# Substitutions in a nanobody against an ANR family regulator

The target was the ANR family transcriptional regulator from *Budvicia aquatica*.

Target sequence: MMSQRVLTWSGSNYSELARVAAEKERAHDWVEAITQWEQAAYMAKFPENRAWATARAEACRHRCAQTRRGLT

Starting nanobody, numbered sequentially along the chain: QVQLQESGGGLVQAGGSLRLSCAASGTSVSKNLVGWYRQAPGKEREFVATIFTAGSTNYADSVKGRFTISRDNAKNTVYLQMNSLKPEDTAVYYCAVTEFSVLYSGRYYVYWGQGTQVTVSS

Predicted starting complex, target first:
Amino acid sequence: MMSQRVLTWSGSNYSELARVAAEKERAHDWVEAITQWEQAAYMAKFPENRAWATARAEACRHRCAQTRRGLT
Amino acid sequence: QVQLQESGGGLVQAGGSLRLSCAASGTSVSKNLVGWYRQAPGKEREFVATIFTAGSTNYADSVKGRFTISRDNAKNTVYLQMNSLKPEDTAVYYCAVTEFSVLYSGRYYVYWGQGTQVTVSS
Repeated sequence: MMSQRVLTWSGSNYSELARVAAEKERAHDWVEAITQWEQAAYMAKFPENRAWATARAEACRHRCAQTRRGLT
Repeated sequence: QVQLQESGGGLVQAGGSLRLSCAASGTSVSKNLVGWYRQAPGKEREFVATIFTAGSTNYADSVKGRFTISRDNAKNTVYLQMNSLKPEDTAVYYCAVTEFSVLYSGRYYVYWGQGTQVTVSS
């Protein structure tokens, strides 16, 4: 996807996206938290941030699955 | 079926304004990443502006202060207000929606509109 590679490098979007994702996660809004963490990972410039956001999205997926089974 | 229809392009004098629209169907502009890109003849497609699901925005340096991205969730439409247009803004403008998977890590899809021509004369 060529146009995505010329993206929004003029400013930091990761910190704001991660903050919003974390808020959704703390609120147990699992579906929204997942998509916000995936968006943060997509926009991350540094590998450490991408890995963190990916791990948080996966944690939210796990919690979402537990909720659907009634285990939380 | 995701479909994006851009409109609002045209010929305008330098210093003028245009508002582009991207009407979406089969996807939600409020729940996905939506952006505007442009491609001038002989050049690579470049980023113009994006609006994130939480409402924050980002712009290419070349358009900051002149262009504004916004959305109308009720009409499922994203706009690009372009003010103080310059000849170098001449390009085909494309809308793009990126949908992120809830189920699978790292999976996403990008959908593109057909583009709308903007021509700024001196």

All structures and binding effects here were computed and would need confirming by experiment.

## Trial 1: F52Y, S101D and S105I

With F52Y, S101D and S105I, predicted binding fell sharply from the starting design's. The binder's F52, in CDR2, had rested against target N13, L17 and M43, a partly greasy patch that may not welcome a hydroxyl. The variant could not be placed reliably, however, and no single substitution could be blamed.

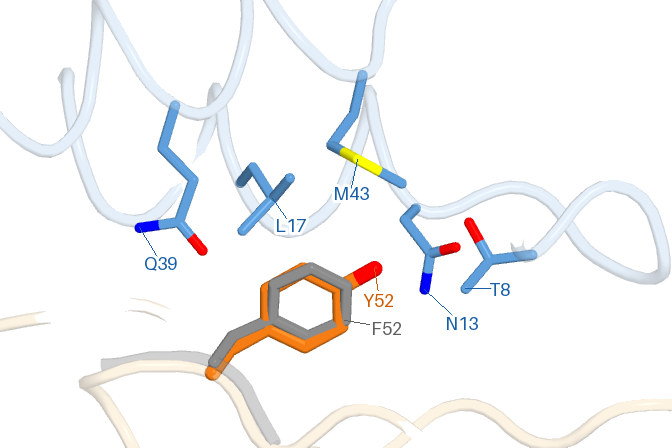
F52Y overlaid on the earlier pose, with the old side chain gray, the new one orange and target T8, N13, L17, Q39 and M43 blue. Dashes in these pictures mark polar contacts in a single prediction; only those that persist from model to model count as bonds in the text.

## Trial 2: F52L and T98W

Making F52L and T98W was predicted to impair recognition severely. Leucine removed the binder's aromatic ring at 52, while tryptophan added bulk where T98 had made no lasting target contact. Either could have hurt, and no dependable pose emerged.

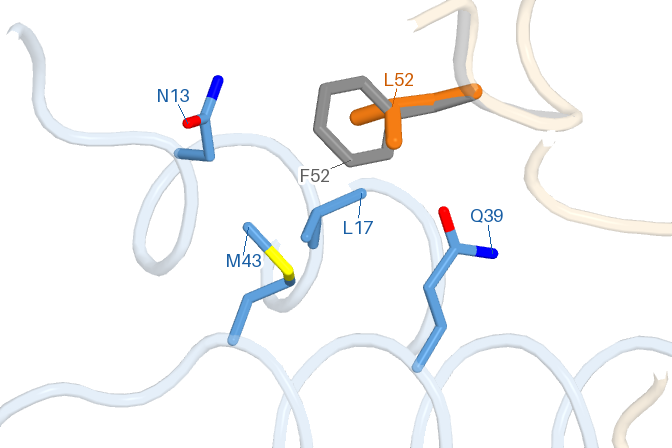
F52L overlaid on the earlier pose, beside target N13, L17, Q39 and M43.

## Trial 3: Y104R, G106D and Y108D

Judged against the starting design, Y104R, G106D and Y108D gave much weaker predicted binding. In CDR3, the backbones of Y104 and G106 had hydrogen-bonded to target R61 and E38, respectively, and Y108 had leaned on target Y42. Aspartate near the target's acidic E38 may have been repelled, though the pose was too uncertain to tell.

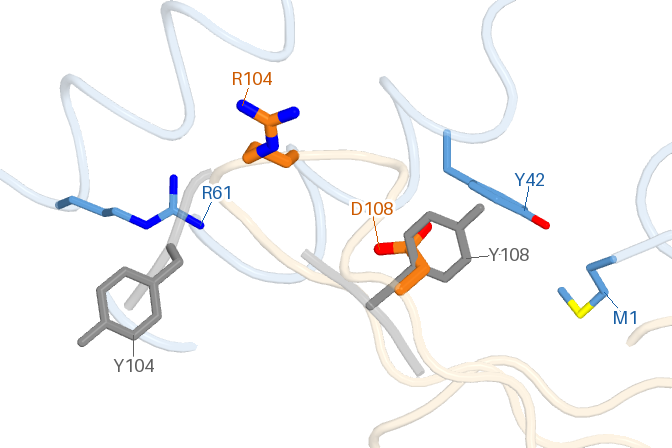
Y108D and Y104R overlaid on the earlier pose, with target M1, Y42 and R61.

## Trial 4: V102I, G106R and Y108R

By the model's reckoning, V102I, G106R and Y108R made a stronger binder, which became the best design so far. One carbon larger than valine, I102 reached target I34 as well as V31. The binder's R106 kept the backbone bond to target E38 and added packing against target T54, while R108 still lay on target Y42. Better packing and positive charge near a glutamate may both have helped.

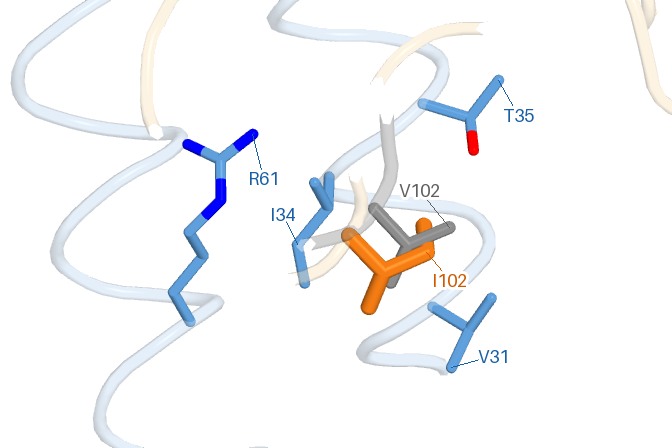
V102I with target V31, I34, T35 and R61.

## Trial 5: S101Y

With S101Y alone, modelled binding weakened greatly, leaving no trustworthy pose. The binder's S101 had bonded to target R61 through its backbone, which tyrosine could also offer, so the contacts did not explain the loss. Perhaps the ring disturbed the loop's shape.

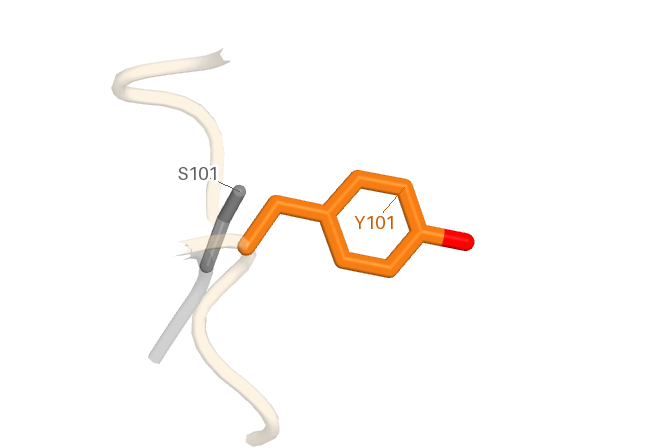
S101Y, with no target residue near enough to draw.

## Trial 6: S28L, I102T and R106S

Predicted binding dropped steeply with S28L, I102T and R106S. Threonine brought a hydroxyl to the position facing the target's hydrophobic V31 and I34, and serine probably fell short of target T54. The binder's S28 had made no consistent contact. Without a reliable pose, the cause remained uncertain.

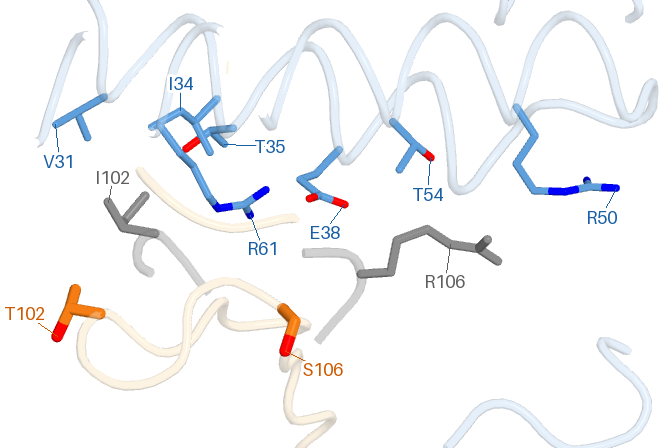
R106S and I102T overlaid on the earlier pose, with target V31, I34, T35, E38, R50, T54 and R61.

## Trial 7: F100L

Once F100L was made, computed recognition deteriorated badly. The binder's F100 had nestled against target E38, Q39 and Y42, whereas the variant found no convincing placement. Leucine is also hydrophobic, so the ring's size and flat face probably mattered.

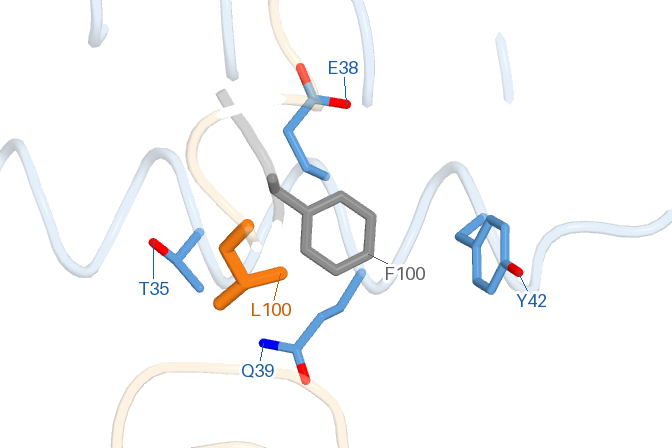
F100L overlaid on the earlier pose, with target T35, E38, Q39 and Y42.

## Trial 8: N58G, R108H and V110I

Against the best design so far, N58G, R108H and V110I diminished predicted binding. Glycine gave up the packing of binder N58 on target W9 and N13, and its hydrogen bond to the latter. The binder's H108 left target Y42, which I110 only grazed, and its Y104 lost the backbone bond to target R61. Any of these losses could have contributed.

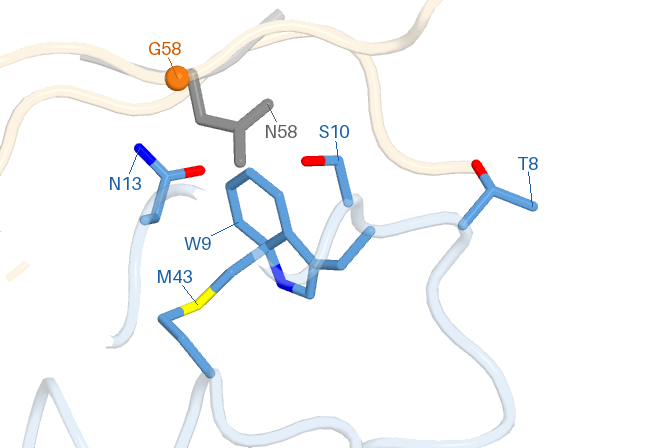
N58G with target T8, W9, S10, N13 and M43.

## Trial 9: L33T and A54M

The model rated the L33T and A54M variant a far weaker binder and could not settle its position. The binder's L33, in CDR1, had pressed on target Y42, a role that shorter, polar threonine may fill poorly. Methionine might also have crowded target V20 and Q36, which alanine had just brushed.

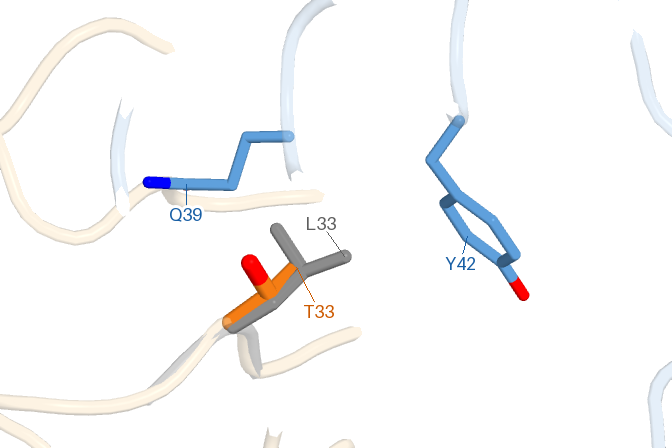
L33T overlaid on the earlier pose, with target Q39 and Y42.

## Trial 10: A54S, F100L and S105D

With A54S, F100L and S105D, expected binding weakened greatly and the pose was unresolved. F100L had done similar damage alone, so little could be learned about the other two, although aspartate at 105 risked repulsion from target E38 and E58.

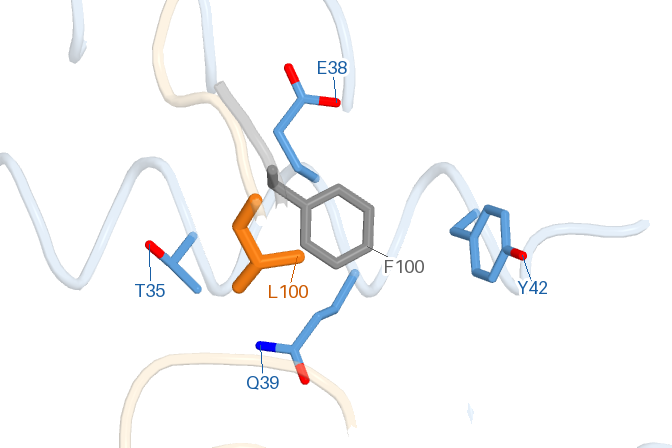
F100L superimposed on the earlier pose, beside target T35, E38, Q39 and Y42.

## Trial 11: K31R and S56F

Predicted binding went up with K31R and S56F, and both were carried forward. Where serine had skimmed the surface, the binder's F56 spread its ring over target E16, L17 and V20, and nearby A54 regained its packing on that valine. R31, like the lysine before it, hardly reached target T35. The contacts thus pointed to CDR2, though neither substitution was tested alone.

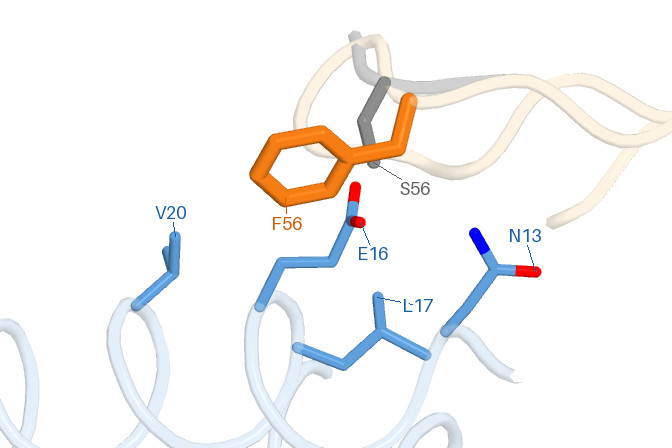
S56F with target N13, E16, L17 and V20.

## Trial 12: F56S and I102V

Making the reversions F56S and I102V was predicted to worsen recognition. Serine surrendered the packing on target E16, L17 and V20, and valine no longer reached target I34. The binder's K64 and R106 also lost hydrogen bonds to target S10 and E38. Despite some new contacts elsewhere, the larger hydrophobic pair seemed to fit better.

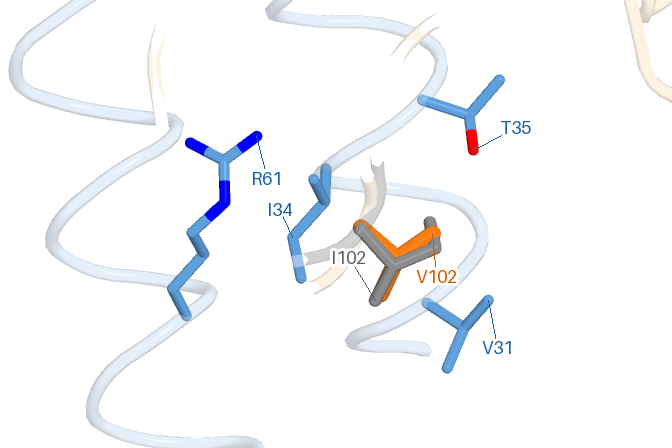
I102V with target V31, I34, T35 and R61.

## Trial 13: T53Y and F100Y

Compared with the best design so far, T53Y and F100Y conferred much poorer modelled binding, and the pose shifted. The binder's Y53 met target K24, E32 and Q36 but lacked threonine's side-chain hydrogen bonds to target Q36 and Q39. Of phenylalanine's three partners, Y100 kept only target E38. A new salt bridge from binder R31 to target E32 evidently did not compensate.

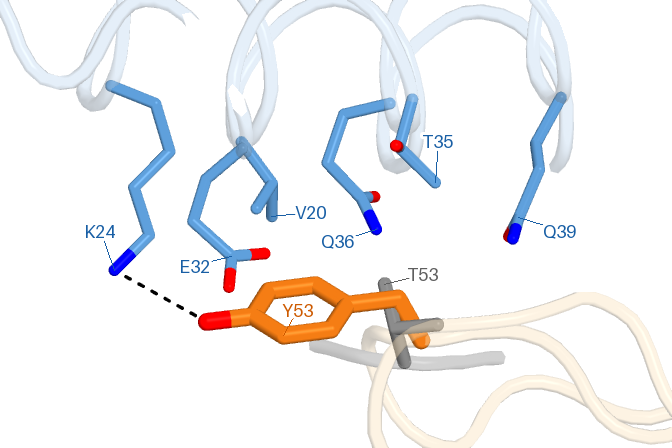
T53Y with target V20, K24, E32, T35, Q36 and Q39.

## Trial 14: T50M

By the model's estimate, the T50M variant bound more strongly, and it became the best design so far. Threonine had scarcely reached target W9, whereas the longer, flexible methionine settled against target W9 and M43, probably burying more nonpolar surface. Hydrogen bonds also appeared from the binder's T57 backbone to target N13, and from its N58 to the backbone of target G11.

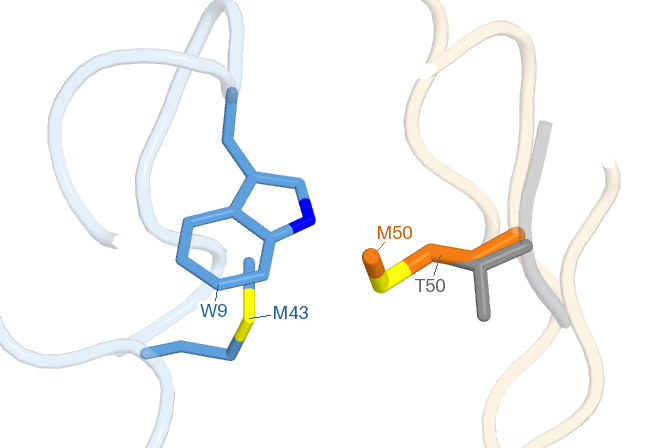
T50M with target W9 and M43.

## Trial 15: T53I and I102S

Computed binding went down sharply with T53I and I102S. Isoleucine lacked the hydroxyl that had bonded to target Q36 and Q39, while serine lost the packing on target V31 and I34. Both binder positions kept their backbone bonds, suggesting that side-chain chemistry mattered at one or both.

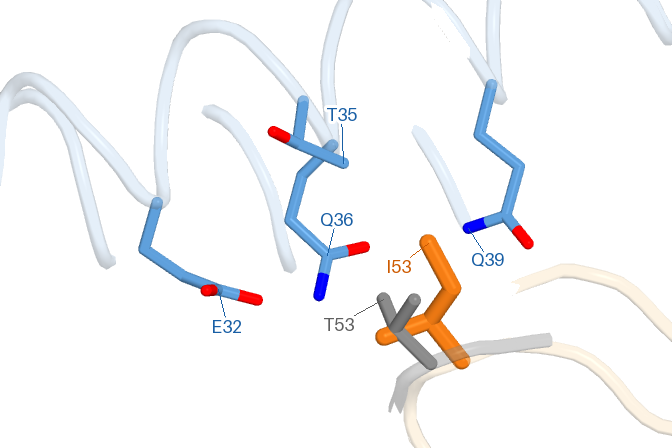
T53I with target E32, T35, Q36 and Q39.

## Trial 16: R31Y and F52T

After R31Y and F52T, predicted recognition deteriorated greatly. The binder's T52 still met target L17 and M43 but lost the ring's reach to target N13 and Q39, while Y31 only brushed target E32 and T35. Lost coverage at 52 was a plausible cause, though it was not isolated.

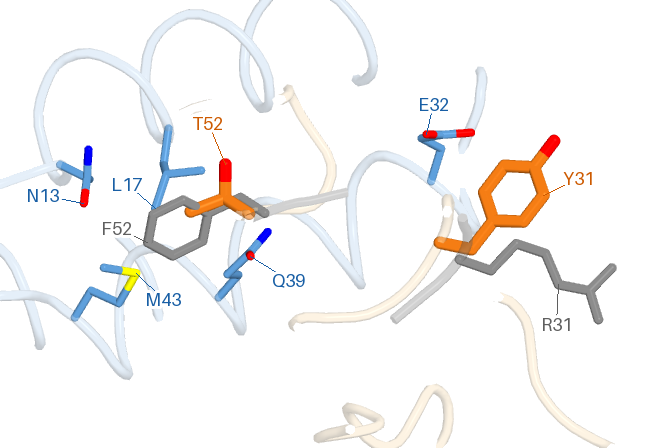
F52T and R31Y with target N13, L17, E32, Q39 and M43.

## The final design

The best design overall came from trial 14. It carried K31R, T50M, S56F, V102I, G106R and Y108R, and was predicted to bind far better than the starting nanobody, with a confidently modelled interface.

Final sequence: QVQLQESGGGLVQAGGSLRLSCAASGTSVSRNLVGWYRQAPGKEREFVAMIFTAGFTNYADSVKGRFTISRDNAKNTVYLQMNSLKPEDTAVYYCAVTEFSILYSRRRYVYWGQGTQVTVSS

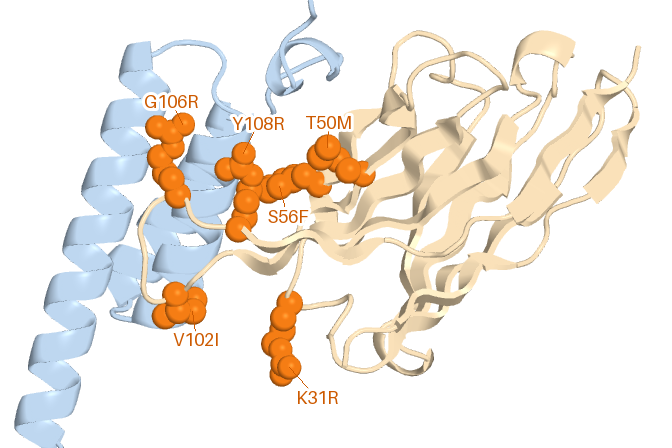
The final complex, with the target pale blue, the binder pale orange and the substituted side chains as orange spheres.

## What this target wants from a binder

In CDR2, the predictions favored hydrophobic side chains with reach: M50 against target W9 and M43, F52 against target L17 and M43, and F56 against target E16 and V20. Alongside them they favored small hydrogen-bonding residues, with T53 serving target Q36 and Q39, and N58 serving target G11 and N13.

In CDR3, they favored phenylalanine at 100 against target E38, Q39 and Y42, isoleucine at 102 against target V31 and I34, and a backbone able to bond to target R61 and E38. The binder's L33 and R108 also covered target Y42, and its R106 packed on target T54, although close to the like charge of target R50.

The clearest substitutions to avoid were F100L and S101Y, each predicted to be very costly alone. Combined trials also argued, less directly, against replacing F52 or T53, making position 102 polar, or adding aspartate to CDR3.